An arginine stood out on the helical face of the bacterial adaptor ClpS (ATP-dependent Clp protease adaptor), a positive charge amid leucines, a valine and a few amides. The binder was a nanobody, numbered here sequentially rather than by an antibody scheme. All structures and binding outcomes were computed, and none was measured.

Target sequence: MAAVSLHRASSAGRPETIDSSRRDFGWRTILFNCDCHSFQQVAFQLVKAIRCDFQRGLALANVVHLTGSATVFKGSRERCEAVSEVLGAIGLRVTVDQ

Starting nanobody: QVQLVESGGGLVQAGGSLRLSCTASGYTFSILYLAWYRQAPGKERELVAAILSDGLANYADSVKGRFTISRDNTKNTVSLQMDSLKPEDTAVYYCNALLYDSSTGRQYSFWGQGTQVTVSS

Co-folded model of the target and the binder:
């Protein structure tokens, strides 16, 4: 069981710190709904990607299904892109923005 | 038995604000999310906002920037602050809870009775 999803992403923002090349924050990883995976498959991949427990992965999967897309992770650009890679590995549609 | 009780609906002029409240009780399973839906006459029920137990919120595009969902886990209360109301927001608003039984893997959806929101022009 699955559903088809559509997009929205924005890539603008500021880094966390003002005076250095330190970590930037305020980035987000957005997961889109699809018809290609079950809720359980998506929840397991979220556990792997964002290191949450299964119940949170299942809750996020349900919210993505209900809203068409949802923010599943917030952090630095590097971490958001790493999450995006893990989710994309099974064909989930994912964007990173700020 | 699970009960969801809504309050806070009413009549308000366009541009005004209302705050809806819903208290959940009688559940023994984990709450995956709490949500507000709405249904206008002649239309399908649609999601307005959902909030997870840790406070992560998601909104329908039509209400982003105007509505804010929040929850008080100590009172098992979810609220919807509705600002900058438009006549298009006129609907019956329903509280919804999605519960998860980890022992069976089943999910259960429960609904309140609804509260009327009317926005006059």
């Amino acid at each position: 069981m699955a559903a088809v999803s559509l997009h929205r992403a924005s890539s603008a923002g500021r880094p966390e710190t003002i005076d250095s090349s330190r970590r930037d924050f305020g980035w987000r990883t957005i997961l889109f709904n699809c018809d290609c995976h079950s809720f359980q498959q998506v929840a397991f991949q979220l556990v792997k990607a964002i290191r949450c427990d299964f119940q949170r992965g299942l809750a996020l999967a349900n919210v993505v299904h209900l809203t068409g897309s949802a923010t599943v992770f917030k952090g630095s650009r590097e971490r958001c892109e790493a999450v995006s890679e893990v989710l994309g590995a099974i064909g989930l549609r994912v964007t990173v923005d700020q | 038995q699970v009960q969801l009780v809504e309050s806070g609906g009413g009549l308000v002029q366009a541009g005004g604000s209302l705050r809806l409240s819903c208290t959940a009780s009688g559940y023994t399973f984990s709450i995956l999310y709490l949500a507000w839906y709405r249904q206008a006459p002649g239309k399908e029920r649609e999601l307005v906002a959902a909030i997870l137990s840790d406070g992560l919120a998601n909104y329908a595009d039509s209400v982003k920037g105007r509505f804010t969902i929040s929850r008080d886990n100590t009172k098992n209360t979810v609220s919807l602050q509705m600002d900058s109301l438009k006549p298009e927001d006129t609907a019956v608003y329903y509280c919804n809870a999605l519960l998860y039984d980890s022992s069976t893997g089943r999910q259960y959806s429960f609904w309140g009775q609804g509260t009327q929101v009317t926005v006059s022009s």

At the start, binder Asp54 formed a salt bridge with that arginine, target Arg56. Binder Leu32, Tyr33, Leu52 and Tyr100 lay along the helix running from target Gln55 to Leu66. Each mutant was compared with the reference, the best design up to that point.

Changing leucine 98 to isoleucine in CDR3 was predicted to impair engagement with the target. Leu98 had rested against target Asn62, and the mutant could not be placed with confidence. Branching nearer the backbone may have spoiled the fit.

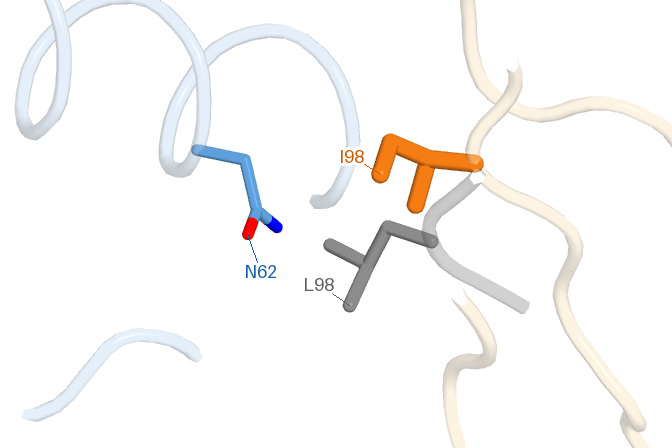
Leucine 98 to isoleucine near target Asn62, with the old side chain gray, the new one orange and target residues blue. Each close-up shows one of several predicted models, with close polar atoms joined by dashes; the text goes by what most predictions agree on, which may be fewer bonds.

In the alanine 50 to isoleucine mutant, the modelled hold on the target was stronger. This CDR2 alanine had made no lasting contact, whereas isoleucine reached target Val63. Framework Leu47 lost its packing against target Leu66 and Thr67, but covering the nonpolar valine apparently outweighed that. This mutant became the reference.

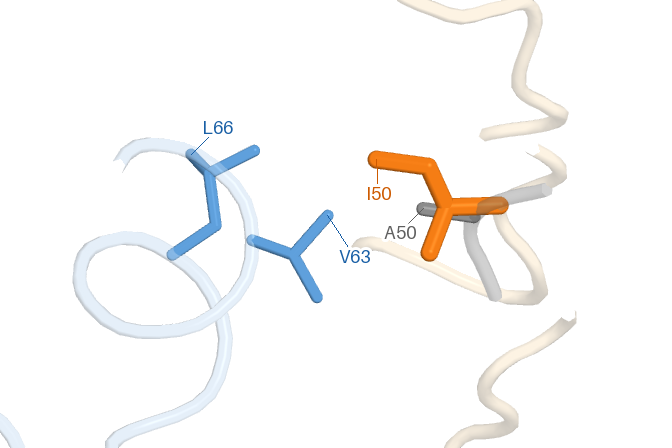
Alanine 50 to isoleucine, with target Val63 and Leu66.

The predicted effect of leucine 32 to alanine was strongly negative. In CDR1, Leu32 had nestled against target Gln55, Leu58 and Ala59, and without it no reliable pose emerged. A methyl group was probably too small to fill that space.

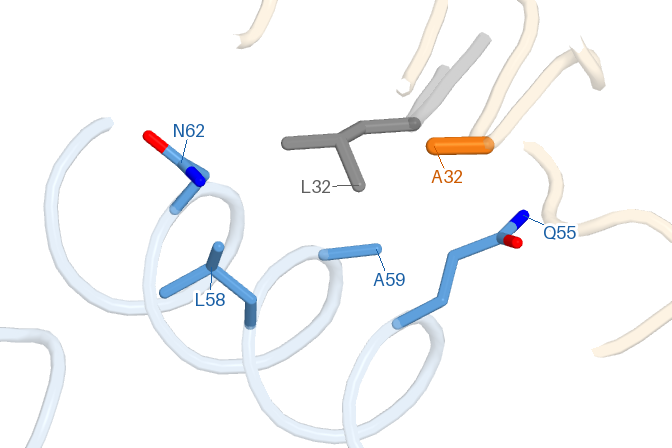
Leucine 32 to alanine, with target Gln55, Leu58, Ala59 and Asn62.

With serine 30 to threonine and glutamine 107 to methionine, computed binding came out stronger. Thr30 kept the serine's hydrogen bond to target Gln55 and also packed against it. In CDR3, Met107 gave up the glutamine's hydrogen bond to target Asn62, stayed on Leu58 and reached Phe39, a natural partner for a flexible, nonpolar chain. Both edits were carried forward, with their separate shares unresolved by this mutant.

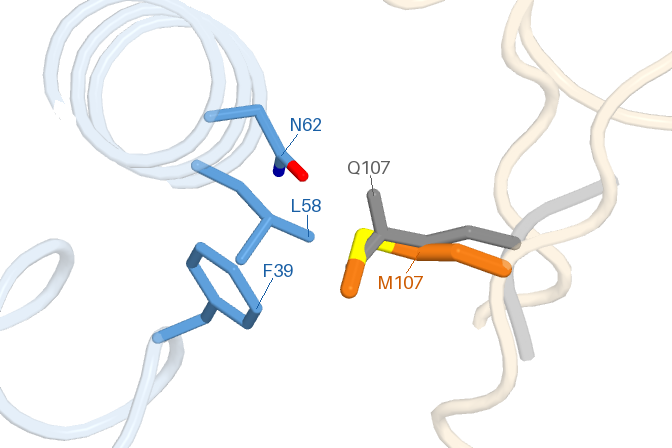
Glutamine 107 to methionine, with target Phe39, Leu58 and Asn62.

Upon changing threonine 30 to lysine and leucine 32 to isoleucine, the complex was predicted to form far less readily. No trustworthy pose remained to compare with the old contacts around target Gln55, Leu58 and Ala59. The long, charged lysine, the differently branched isoleucine, or both could have been responsible.

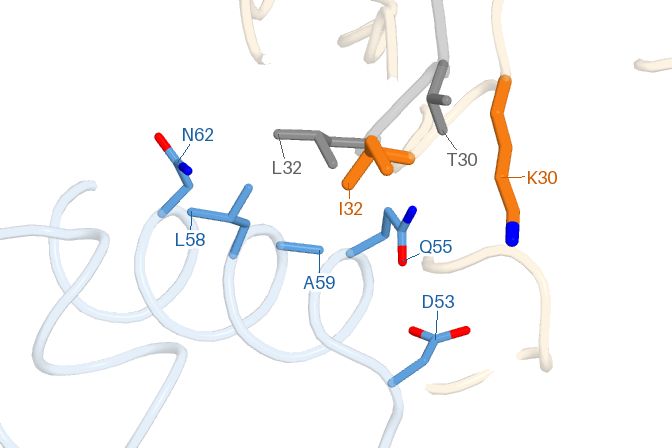
Threonine 30 to lysine and leucine 32 to isoleucine, with target Asp53, Gln55, Leu58, Ala59 and Asn62.

For the mutant combining leucine 32 to alanine with leucine 98 to glutamine, the interface was expected to bind far worse. Both leucines had lain on the target helix, and the model found no convincing placement without them. Ala32 alone had already done similar damage, so little could be learned about Gln98.

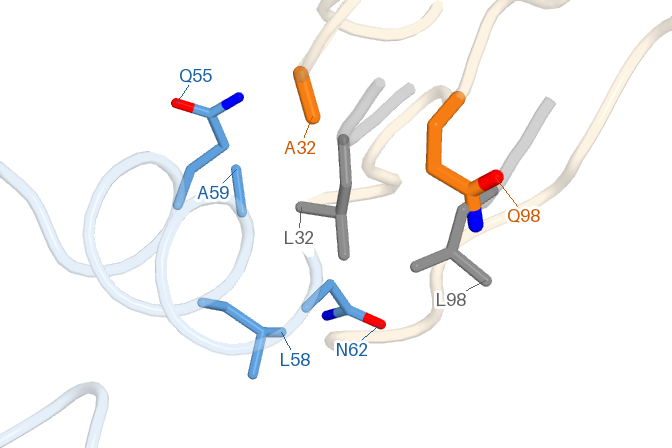
Leucine 32 to alanine and leucine 98 to glutamine, with target Gln55, Leu58, Ala59 and Asn62.

When the binder took on asparagine 58 to histidine, its predicted engagement was preserved. This CDR2 asparagine had only grazed target Val63, Thr67, Ser69 and Ala70. The histidine ring settled on Thr67 without evident benefit, and the reference stayed as it was.

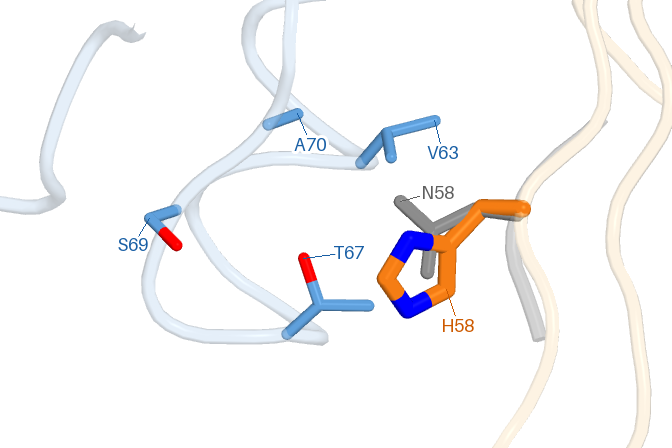
Asparagine 58 to histidine, with target Val63, Thr67, Ser69 and Ala70.

In the tyrosine 59 to isoleucine mutant, the computed hold was essentially unchanged. Neither side chain made steady contact with the target, which probably explained the indifference. The binder kept Tyr59.

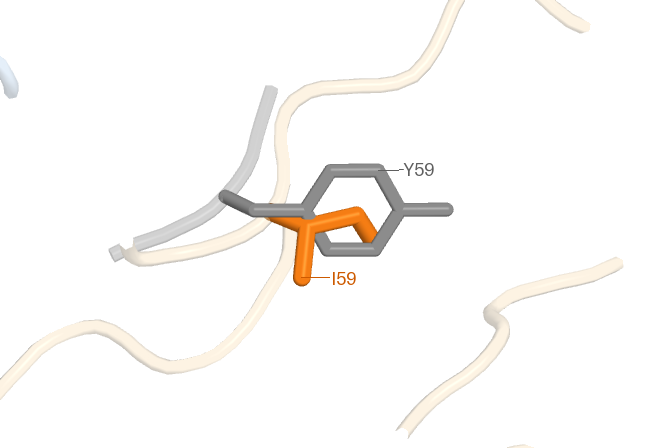
Tyrosine 59 to isoleucine, with no target residue close enough to be drawn.

The modelled effect on binding of aspartate 54 to tyrosine with leucine 56 to methionine was negative. Binder Met56 packed against target Leu60, which the leucine had only brushed. Binder Tyr54 lay against target Arg56 but could not replace the aspartate's salt bridge. Losing that charge pair was the likelier cause, although the edits were not separated.

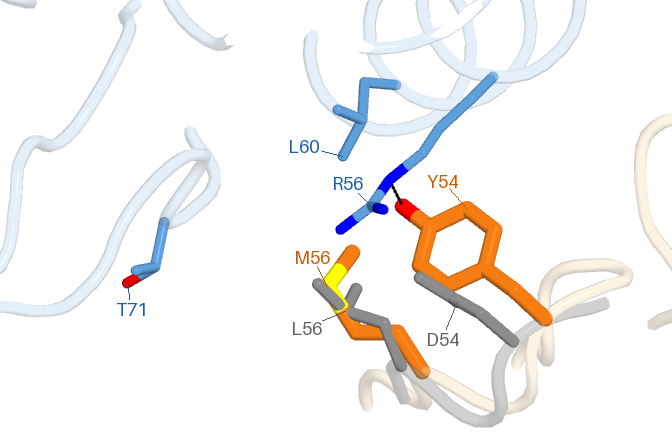
Aspartate 54 to tyrosine and leucine 56 to methionine, with target Arg56, Leu60 and Thr71.

With threonine 30 to serine and methionine 107 to leucine, predicted binding came out far weaker than for the reference. Ser30 retained the hydrogen bond to target Gln55 but not the packing. Leu107 lost target Phe39 and merely skimmed Leu58 and Asn62. Binder Tyr33 also came off target Asn62, and a backbone hydrogen bond from binder Gly105 to target Gln40 disappeared.

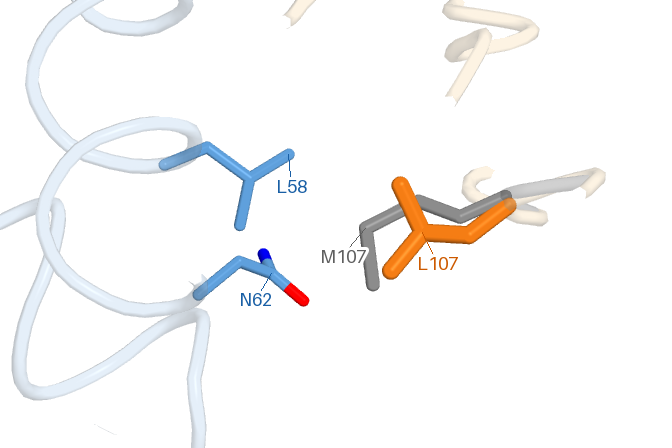
Methionine 107 to leucine, with target Leu58 and Asn62 and the old binder laid onto the new pose.

Upon changing methionine 107 to leucine alone, the modelled complex formed far less readily. Packing on target Phe39 and Leu58 faded to light touches, and the same contacts of binder Tyr33 and Gly105 were lost. This edit was therefore enough to account for the previous result. Being nonpolar did not suffice here, and methionine's longer, unbranched chain seemed to matter.

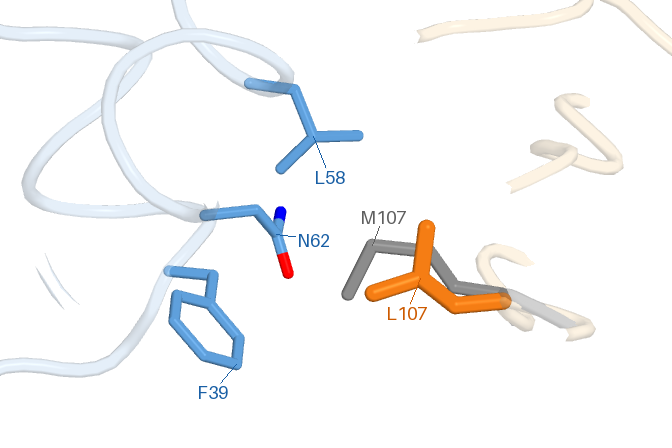
Methionine 107 to leucine, with target Phe39, Leu58 and Asn62.

For the tyrosine 33 to histidine mutant, the interface was predicted to bind far worse. In CDR1, Tyr33 had leaned on target Asn62 and Leu66, which histidine scarcely reached. Binder Met107 also left target Leu58, and the Gly105 hydrogen bond to target Gln40 was lost. A small polar ring may have been a poor neighbor for this largely nonpolar patch.

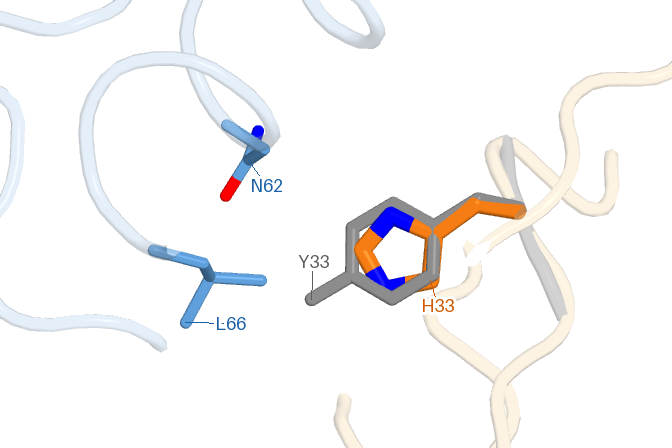
Tyrosine 33 to histidine, with target Asn62 and Leu66 and the old binder laid onto the new pose.

When the binder took on threonine 30 to serine and leucine 98 to aspartate, its expected engagement was severely impaired. The contacts with target Gln55 and Asn62 gave way to an uncertain pose. Ser30 had been tolerated in the starting design, so suspicion fell on putting a charge where Leu98 had packed.

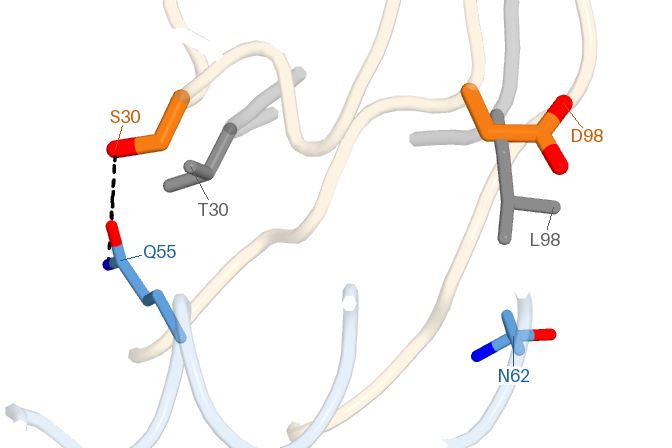
Threonine 30 to serine and leucine 98 to aspartate, with target Gln55 and Asn62.

In the leucine 56 to aspartate mutant, the predicted hold was stronger. The binder's leucine had hovered near target Arg56, Leu60 and Thr71, while aspartate formed a salt bridge with the arginine. An arginine's broad charged tip can engage neighboring carboxylates, which plausibly outweighed the loss of the Gly105 hydrogen bond to target Gln40. This mutant became the reference.

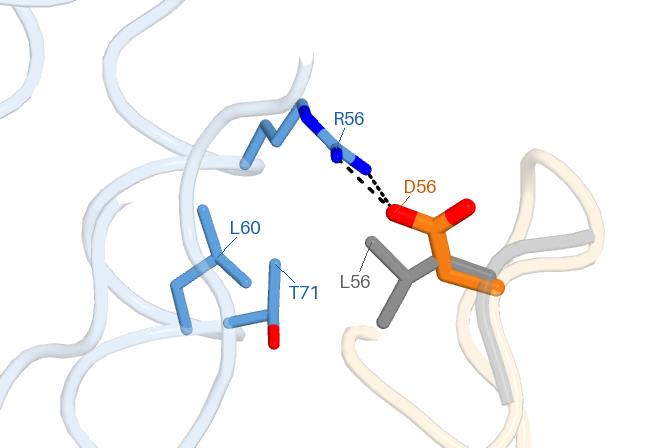
Leucine 56 to aspartate, with target Arg56, Leu60 and Thr71.

The computed effect of asparagine 58 to leucine with tyrosine 100 to isoleucine was strongly negative. In CDR3, Tyr100 had covered target Phe54 and Leu58, whereas isoleucine only grazed the latter. The pose shifted, and binder Tyr33 moved from target Leu66 to Val63. Binder Leu58 kept the asparagine's contact with target Val63 and added Leu6, while binder Asp56 paired with target Arg8 and binder Leu52 met target Arg56. These new contacts evidently did not compensate. Losing the aromatic ring was a plausible cause, but neither edit was tested alone.

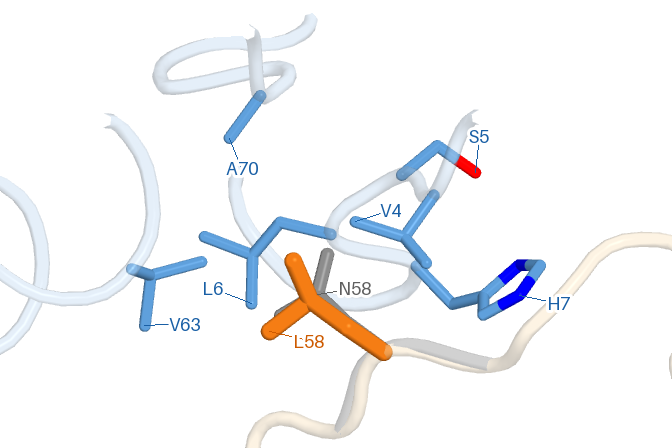
Asparagine 58 to leucine, with target Leu6, Val63 and Ala70 among the residues drawn and the old binder laid onto the new pose.

With tyrosine 33 to leucine and aspartate 54 to glutamate, predicted binding came out stronger. The longer Glu54 kept the salt bridge to target Arg56 and also packed along it. Leu33 traded the tyrosine's packing on target Leu66 for light touches from Ala59 to Leu66. Meanwhile, binder Ile50 gained packing on target Leu66, binder Leu52 on target Val63, and binder Thr30 on target Gln55. Unlike histidine, a nonpolar residue at 33 may have let its neighbors settle closer, although credit could not be divided. Both edits were kept.

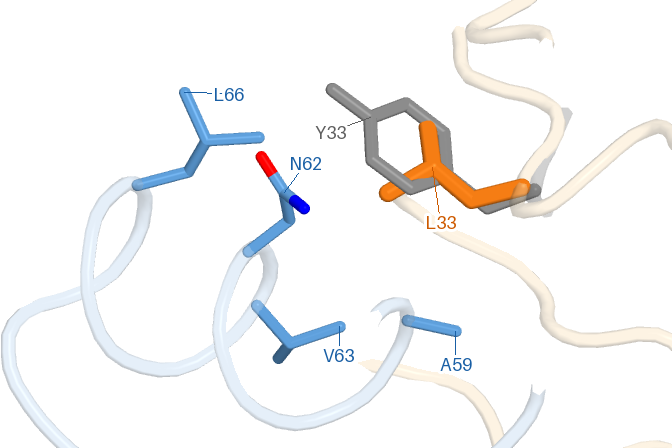
Tyrosine 33 to leucine, with target Ala59, Asn62, Val63 and Leu66.

That mutant was the best overall, with a confidently modelled interface and far better predicted binding than the start. It carried the new residues Thr30, Leu33, Ile50, Glu54, Asp56 and Met107.

Final nanobody: QVQLVESGGGLVQAGGSLRLSCTASGYTFTILLLAWYRQAPGKERELVAIILSEGDANYADSVKGRFTISRDNTKNTVSLQMDSLKPEDTAVYYCNALLYDSSTGRMYSFWGQGTQVTVSS

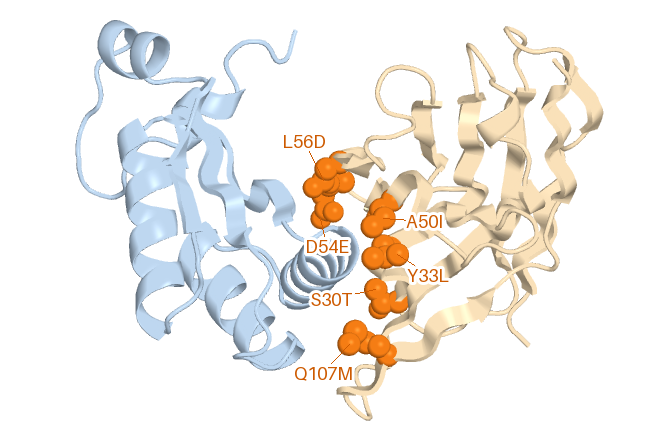
The final complex, with the target pale blue, the binder pale orange and side chains differing from the start as orange spheres.

The predictions favored nonpolar cover for the target helix and negative charge beside its Arg56, supplied by binder Glu54 and Asp56. They favored binder Leu32 over target Gln55, Leu58 and Ala59, binder Leu98 against target Asn62, and binder Ile50 and Leu52 around target Val63. Near the target's Phe39, Phe54 and Leu58, the preferred binder side chains were the long Met107 and, less certainly, the aromatic Tyr100. A small hydroxyl-bearing residue suited binder position 30, and tyrosine or leucine suited 33, while 59 appeared to matter little.

The predictions disfavored shrinking binder Leu32, placing histidine at 33 and, in paired edits, removing the acid at 54 or adding charge at 30 or 98. They also argued against seemingly mild swaps such as isoleucine at 98 or leucine at 107, where shape appeared to count as much as nonpolar character.